Editing a nanobody against a helix-turn-helix protein

The starting design is a nanobody (VHH) with this sequence: QVQLVESGGGLVQPGRSLRLSCAASGYLLQFNSNAWYRQAPGKQRELVASISRGGRTWYADSVKGRFTISRDNGKNTVYLQMNSLKPEDTAVYYCNVDVHNYWGQGTQVTVSS

It is modelled against a helix-turn-helix protein from Alphaproteobacteria, possibly a single domain of it: MTPEQCRAGRALVDWSRERLADASKVSHRTIVDFERGARAPRAGTLEALRHALEDLGVVFLASGEVKDGGPGVRLKKEG

Computed backbone of the complex, before any changes:
């Protein structure tokens, strides 16, 4: 999960960083630092954030991956 | 001006049900995520349930299967149906609008035998 995917996932479910912190039990500061690209969090922290958003129904996609889901957006692959 | 008014709290026996209501004025709840938080004496406030603009719901593990959040956009009201209440659910319950940080004054729920 990238910083951009975390922002996009929060937007899909209309969550602030504060709400994500409360749900994931990850500190607000850790989320802020992660989303602005200031620090890479540990794998366990990324898992907690991802799990909280997936519980709400967010589907994370790898580059080129196709999964069934609702409306969304993705970047083109660079040529 | 924005007001959020909670109601429906009270004293009940374990295993009973309560329905909390949060009526909003000066703001349409459907435009942002709404939530219920609770705070027991001497504890930090915790997120209990959330509902998104699109109606997606989230629940804390401690209340999954017992509590249901819903919103009636026509009445500009968000609800928390609380079934199978336990003493551990005793707290002041607050309704919240995310992003704008609007909060109600709270309603007391007490579950005791």
């Amino acid at each position: 999960m990238t910083p951009e995917q975390c922002r996009a996932g929060r937007a899909l479910v209309d969550w602030s960083r504060e709400r994500l912190a409360d749900a994931s039990k990850v500190s607000h500061r850790t989320i802020v630092d992660f989303e602005r690209g200031a620090r890479a969090p540990r794998a366990g922290t990324l898992e907690a954030l991802r799990h909280a958003l997936e519980d709400l129904g967010v589907v994370f996609l790898a580059s080129g991956e196709v999964k069934d889901g609702g409306p969304g957006v993705r970047l083109k692959k660079e040529g | 001006q924005v007001q959020l008014v909670e109601s429906g709290g009270g004293l009940v026996q374990p295993g009973r049900s309560l329905r909390l209501s949060c009526a909003a004025s000066g703001y349409l709840l459907q435009f942002n995520s709404n939530a219920w938080y609770r705070q027991a004496p001497g504890k930090q406030r915790e997120l209990v349930a959330s509902i998104s603009r699109g109606g997606r719901t989230w629940y804390a593990d401690s209340v999954k299967g017992r509590f249901t959040i819903s919103r009636d956009n026509g009445k500009n009201t968000v609800y928390l149906q609380m079934n199978s209440l336990k003493p551990e659910d005793t707290a002041v319950y607050y309704c919240n609008v995310d992003v704008h940080n609007y909060w109600g004054q709270g309603t007391q729920v007490t579950v005791s035998s």

Numbering runs sequentially along each chain and follows no antibody scheme. All structures and binding effects here are computed, not measured, and may be mistaken.

The nanobody sits over the target's Asp14-Trp15-Ser16 loop and the neighbouring helices. Target Arg19 hydrogen bonds to binder Ser33 in CDR1, Tyr37 in the framework, Ser50 in CDR2 and Asn96 in CDR3. Binder Arg53 forms a salt bridge with target Asp14, binder Asp98 hydrogen bonds to target Ser16, and binder Trp58 rests against target Trp15, Ala23 and Leu56. Every edit is made in the binder, on the running best, which begins as this design.

Q: What happens with Ser33 to Leu, Ser52 to Asp and Asn96 to Asp?

A: The design is expected to be a weaker binder and is dropped. Ser33 and Asn96 hydrogen bond to target Arg19, while Ser52 lies against target Val13. The variant cannot be placed reliably, so its contacts are unknown, though leucine lacks the hydroxyl that Ser33 offers.

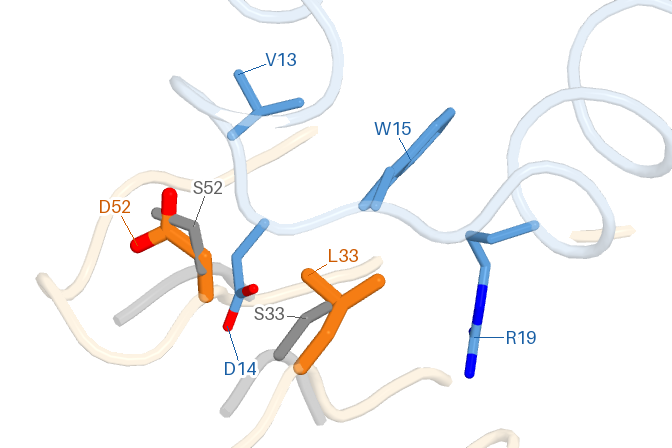
Ser33 to Leu and Ser52 to Asp, with old side chains gray, new ones orange, and target Val13, Asp14, Trp15 and Arg19 blue. These views use one predicted model apiece and draw its polar contacts as dashes; some don't hold up in repeat predictions, and the text doesn't count them.

Q: What about Phe31 to Leu, Arg53 to Pro and Val99 to Lys?

A: These edits are predicted to be advantageous, giving a new running best. Pro53 gives up the salt bridge to target Asp14 but stays against it. In CDR3, where valine makes no lasting contact, Lys99 forms its own bridge to that aspartate and meets target Ser16. Leu31 only grazes target Asp14, and binder Asn32 gains a hydrogen bond to it. The positive charge may be better placed at position 99, but no edit is tested alone.

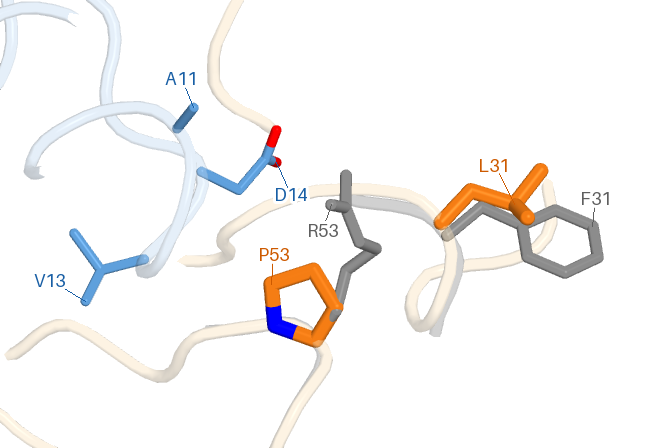
Arg53 to Pro and Phe31 to Leu beside target Ala11, Val13 and Asp14.

Q: How do Ser33 to Asn and Ser50 to Val fare?

A: They are expected to hurt, so both serines stay. Each serine hydrogen bonds to target Arg19, and Ser50 also bonds to target Trp15. Larger side chains may crowd this spot, although the variant's position is too uncertain to show it.

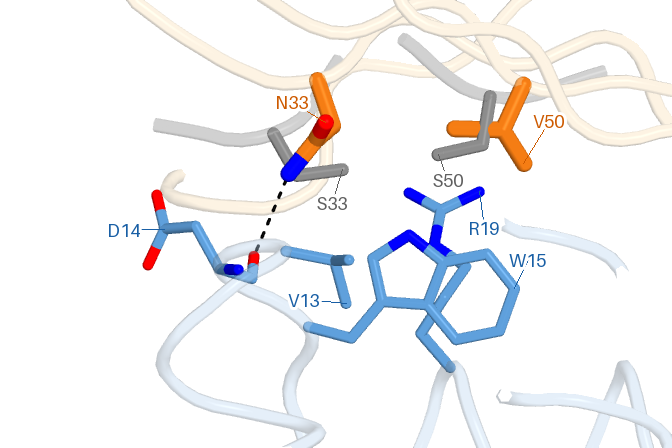
Ser33 to Asn and Ser50 to Val near target Asp14, Trp15 and Arg19.

Q: And Ser33 to Pro with Arg56 to Gln?

A: The predicted effect is strongly negative, and no dependable complex emerges. The Ser33 backbone hydrogen bonds to target Asp14, and proline has neither a backbone NH nor a hydroxyl. That seems a likelier cost than losing Arg56, which only brushes the target from CDR2.

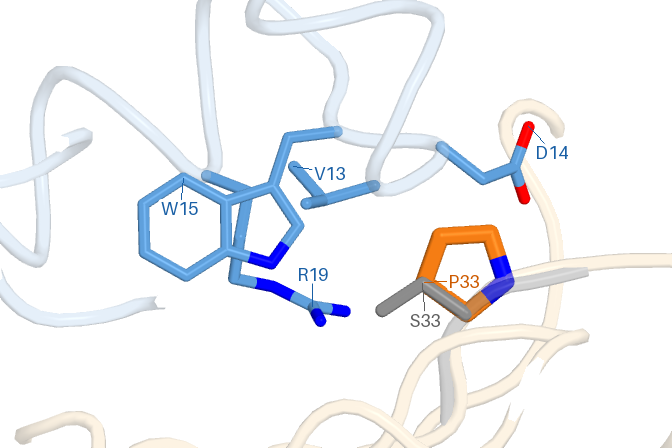
Ser33 to Pro, laid onto the earlier design's pose, with target Asp14, Trp15 and Arg19.

Q: What comes of Ser50 to Arg, Val97 to Ser and Lys99 to Arg?

A: Binding is predicted to weaken greatly, and the new contacts cannot be resolved. Arg50 would put bulk and positive charge where serine bonds to target Arg19. The design also alters Val97, which skims that arginine, and the lysine paired with target Asp14, so the blame may be shared.

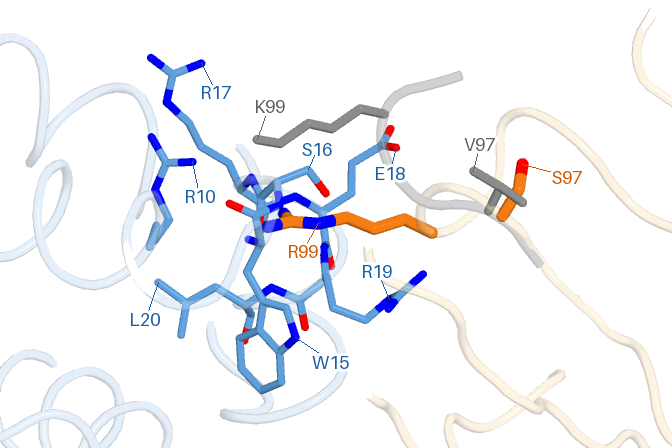
Lys99 to Arg and Val97 to Ser, overlaid on the earlier pose, with target Arg10, Ser16 and Arg19.

Q: What does Trp58 to Tyr do?

A: This edit alone is predicted to be very damaging. From CDR2, Trp58 spans target Trp15, Ala23, Asp55 and Leu56, and with tyrosine the nanobody has no well-defined placement. The smaller, more polar ring probably cannot cover this largely hydrophobic patch.

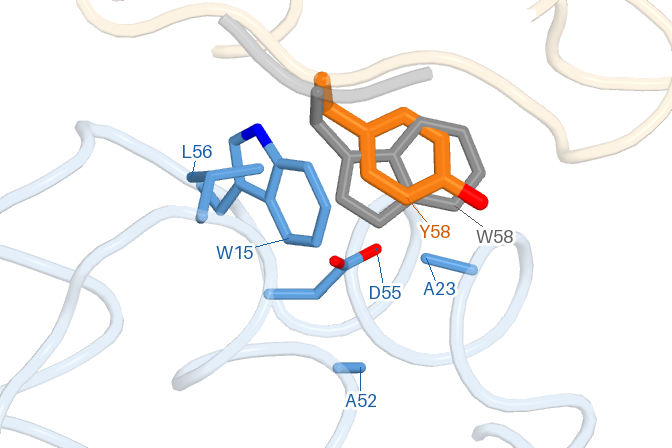
Trp58 to Tyr among target Trp15, Ala23, Ala52, Asp55 and Leu56.

Q: How about Ser33 to Arg, Arg56 to Lys and Tyr59 to Asn?

A: A much weaker binder is expected, and the running best stands. Arg56 makes only glancing contact and Tyr59 none that persists, which points toward position 33. Arginine there could crowd and repel target Arg19, though no trustworthy structure confirms it.

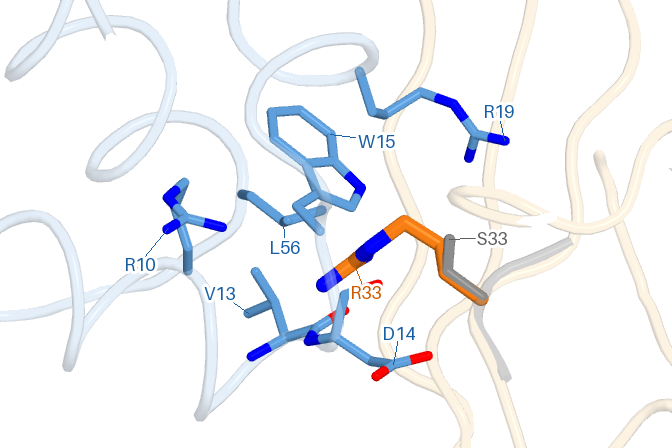
Ser33 to Arg, laid onto the earlier pose, with target Arg10, Asp14, Trp15 and Arg19.

Q: What follows from Asn34 to Ser, Ser50 to Leu and Ser52 to Gly?

A: The combination is expected to hurt badly, and its binding geometry is uncertain. Leucine cannot keep the Ser50 hydrogen bonds and may be too large beside target Trp15. Glycine removes the side chain next to target Val13, while Asn34 has only a faint contact with target Arg19 to lose.

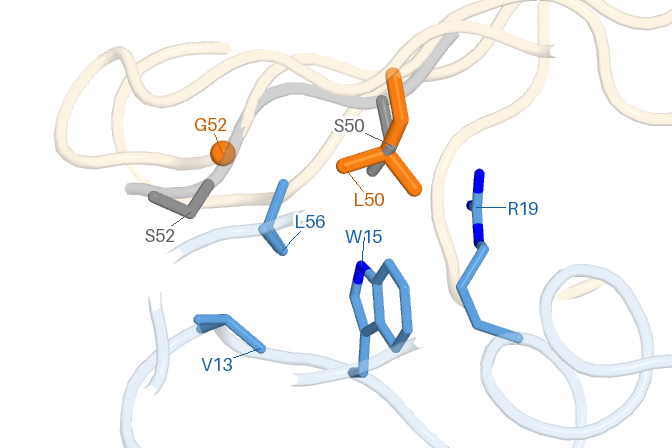
Ser50 to Leu and Ser52 to Gly near target Val13, Trp15 and Arg19.

Q: What does Ser50 to Ala do?

A: It is predicted to strengthen binding greatly and joins the running best. Alanine loses the hydrogen bonds to target Trp15 and Arg19 but still nestles against the tryptophan, which now hydrogen bonds to binder Ser33. A small nonpolar group probably suits this spot. Burying a hydroxyl means stripping away its water, a cost that hydrogen bonds do not always repay.

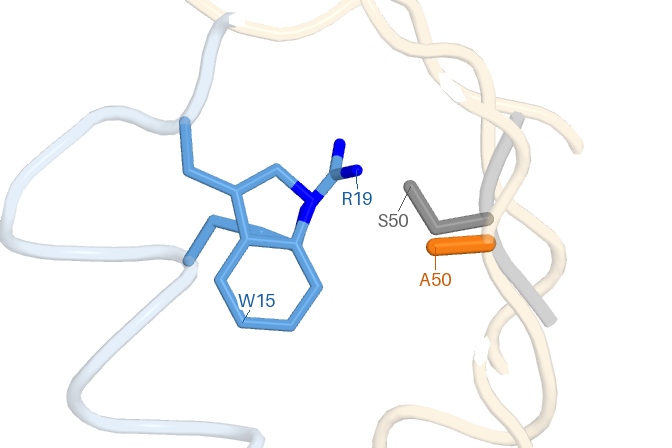
Ser50 to Ala beside target Trp15 and Arg19.

Q: What about Asn34 to Pro, Pro53 to Arg and Trp58 to Arg?

A: The predicted effect is severely negative, with no reliable placement. A flexible, charged side chain replaces the broad ring over target Trp15 and Leu56, a plausible cause given the result with Tyr58. Proline might also distort CDR1, and the Pro53 contact with target Asp14 may be disturbed.

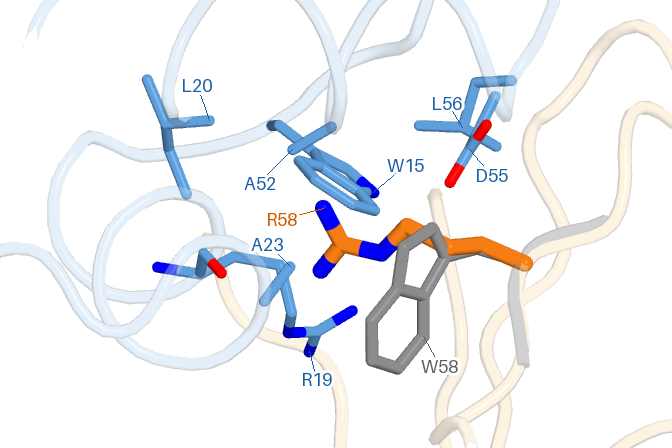
Trp58 to Arg, overlaid on the earlier pose, with target Trp15, Ala23, Asp55 and Leu56.

Q: How do Asn32 to Arg and Arg56 to Leu fare?

A: The pair is expected to help, and both edits are carried forward. At position 32, a hydrogen bond to target Asp14 becomes a salt bridge. Binder Leu56 lies against the target's own Leu56, as the arginine does by this stage, but offers a wholly nonpolar side chain. Either change could explain the gain.

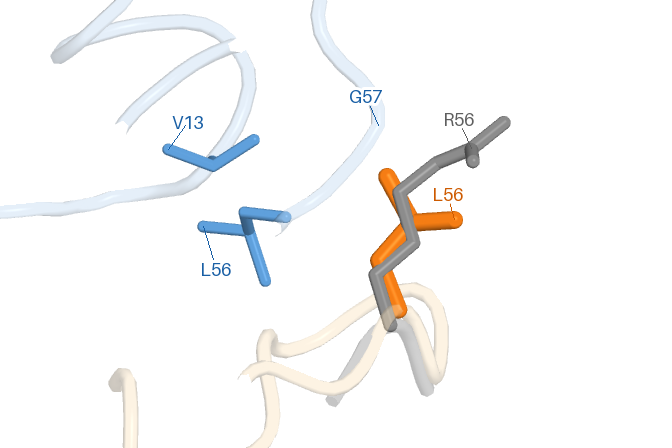
Binder Arg56 to Leu beside target Val13, Leu56 and Gly57.

Q: And Leu56 to Ile with Lys99 to Arg?

A: These conservative edits are predicted to be highly damaging. Isoleucine meets target Val13 in place of target Leu56. Arg99 keeps the bridge to target Asp14 and bonds to the backbone of target Trp15, but it approaches the like charge of target Arg10. Binder Ser33 also loses its bond to target Trp15. Repulsion and shifted packing may both contribute.

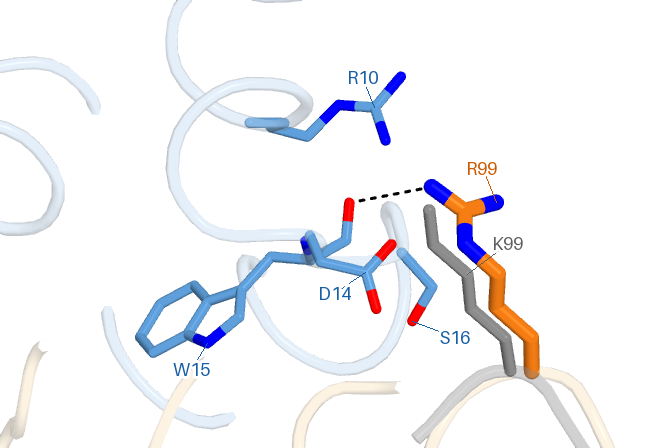
Lys99 to Arg with target Arg10, Asp14, Trp15 and Ser16.

Q: What comes of Arg32 to Gly, Asn34 to Asp and Ala50 to Ser?

A: They are predicted to weaken binding and are not kept. Glycine forfeits the salt bridge to target Asp14, and Asp34, like asparagine, hardly reaches target Arg19. Ser50 regains its hydrogen bonds to target Trp15 and Arg19, but the earlier single edit suggests that alanine is worth more.

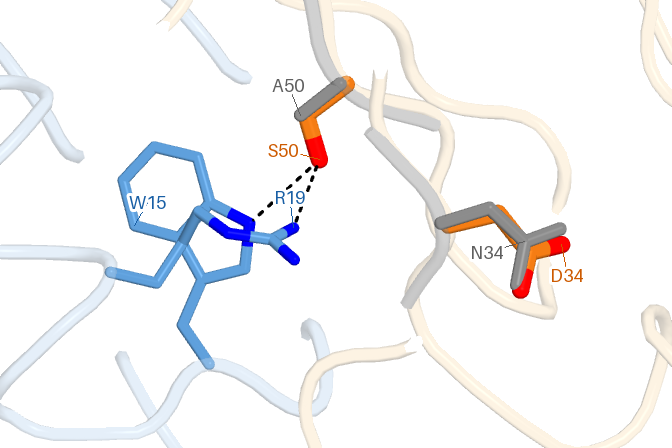
Ala50 to Ser and Asn34 to Asp near target Trp15 and Arg19.

Q: What does Ser33 to Arg do by itself?

A: It is expected to hurt greatly, leaving the complex ill defined. Ser33 now hydrogen bonds to target Trp15 and Arg19 and, through its backbone, to target Asp14. This design isolates the position and suggests that a long, positive side chain does not fit there.

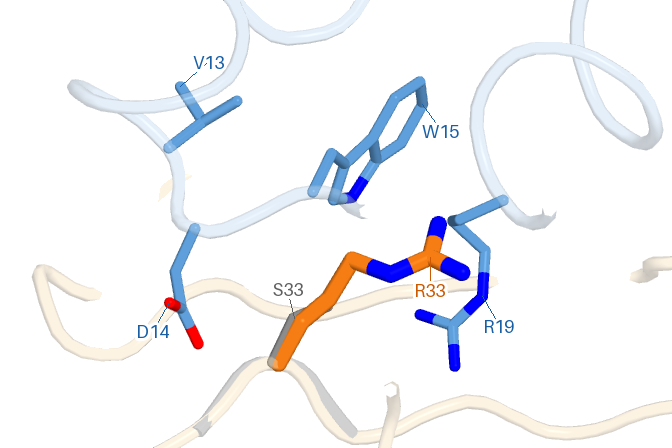
Ser33 to Arg, laid onto the earlier pose, with target Val13, Asp14, Trp15 and Arg19.

Q: How about Lys99 to Glu?

A: The predicted effect is negative, so lysine stays. The salt bridge to target Asp14 disappears, and glutamate merely brushes target Ser16. This supports the idea that position 99 contributes by pairing with the aspartate, which a negative side chain would repel.

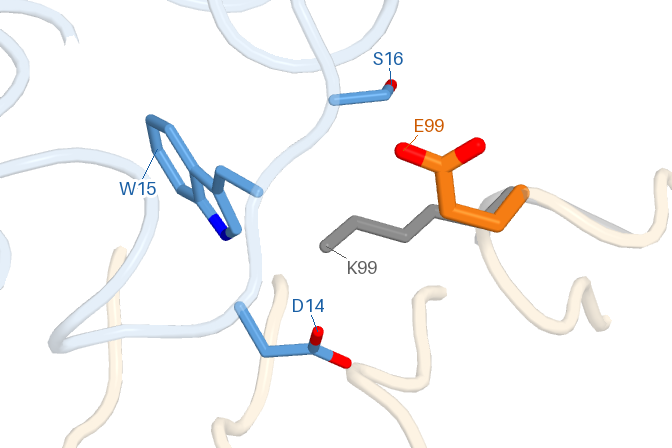
Lys99 to Glu beside target Asp14, Trp15 and Ser16.

Q: What happens with Ala50 to Asp and Ser52 to Tyr?

A: The design is expected to be a far weaker binder, despite new contacts. Asp50 adds a hydrogen bond to target Trp15 and a salt bridge to target Arg19, and Tyr52 reaches beyond target Val13 to its neighbours Leu12 and Asp14. Binder Ser33, however, loses its bond to target Trp15. The contacts alone do not explain so large a drop, though burying a charge at position 50 may be costly.

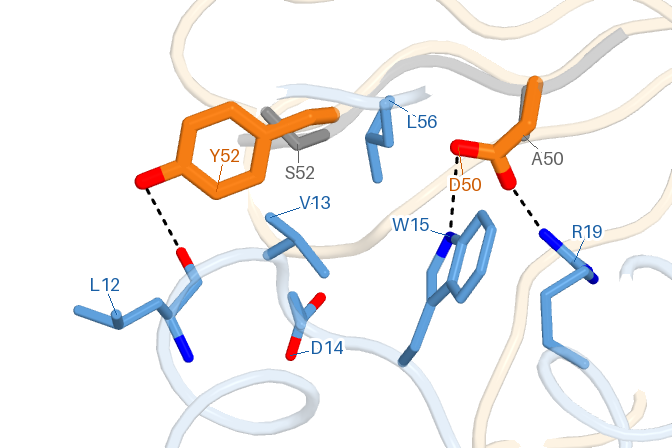
Ala50 to Asp and Ser52 to Tyr with target Leu12, Val13, Asp14, Trp15 and Arg19.

Q: And Pro53 to Ser with His100 to Tyr?

A: Together they are predicted to be damaging. Ser53 lets go of target Asp14, and neither residue at position 100 engages the target consistently. The Ser33 backbone bond to target Asp14 also goes, as does the packing of binder Ala50 and Ser52. Proline's rigidity may help hold this region in place.

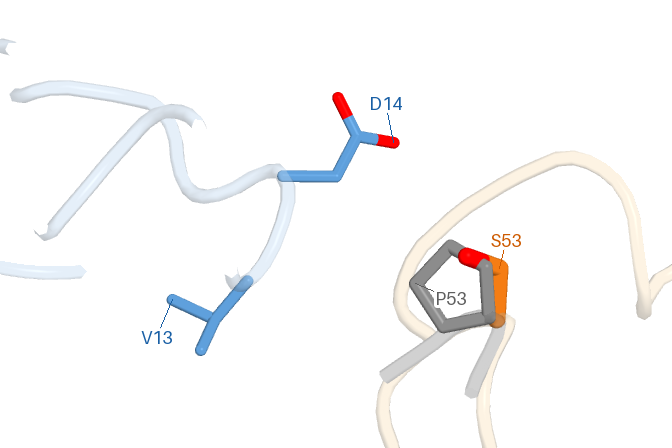
Pro53 to Ser beside target Val13 and Asp14.

Q: What does Leu56 to Lys do?

A: It is predicted to weaken binding, and leucine remains. Both side chains lie against target Leu56, so the difference probably lies in their chemistry. A hydrophobic partner should suit leucine better than a charged residue, which agrees with the earlier gain in the design that replaces Arg56.

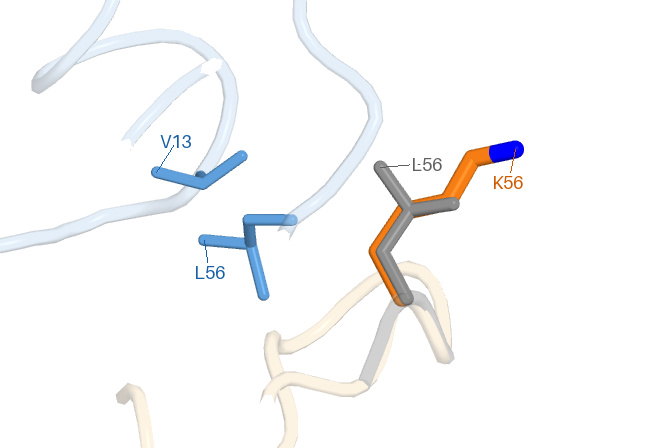
Binder Leu56 to Lys beside target Val13 and Leu56.

Q: What follows from Leu31 to Tyr, Pro53 to Met and Trp58 to Arg?

A: The edits are expected to hurt severely, and the variant cannot be positioned with any certainty. Leu31 is peripheral, but Pro53 rests on target Asp14 and Trp58 covers the patch around target Trp15. Losing either could matter, with firmer evidence for the tryptophan.

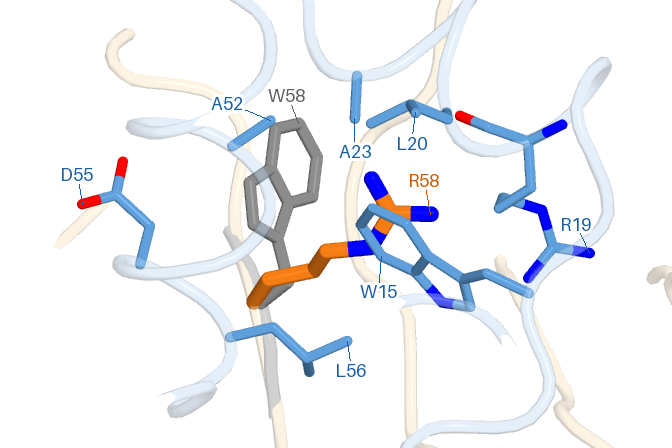
Trp58 to Arg, laid onto the earlier pose, with target Trp15, Arg19, Ala23 and Leu56.

The overall best design carries Phe31 to Leu, Asn32 to Arg, Ser50 to Ala, Arg53 to Pro, Arg56 to Leu and Val99 to Lys. Its interface is modelled with confidence, and it is expected to be a much stronger binder than the start.

Its sequence is: QVQLVESGGGLVQPGRSLRLSCAASGYLLQLRSNAWYRQAPGKQRELVAAISPGGLTWYADSVKGRFTISRDNGKNTVYLQMNSLKPEDTAVYYCNVDKHNYWGQGTQVTVSS

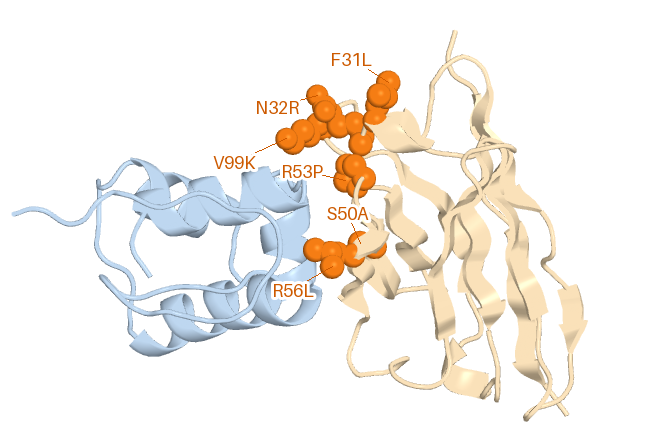
The whole final complex, with the target pale blue, the binder pale orange and side chains that differ from the start as orange spheres.

Against this target, the predictions favor small binder residues beside target Trp15 and Arg19: serine at 33 for hydrogen bonding and alanine at 50 for nonpolar contact. They favor tryptophan at 58 and leucine at 56 over the hydrophobic surface around target Leu56. Around target Asp14 they favor lysine at 99, along with arginine at 32 and proline at 53, though those two are never tested alone. Binder Tyr37, Leu47, Asn96 and Asp98 keep their contacts along target Ser16, Arg19, Asp22 and Ala23, and binder Lys64 pairs with target Asp55, but their individual worth is untested.

The predictions disfavor bulk or charge at binder positions 33 and 50, replacement of Trp58, lysine at 56 and a negative charge at 99. They also give reason to distrust conservative swaps and extra polar contacts, since a side chain's size and fit appear to count for more here than the hydrogen bonds it adds.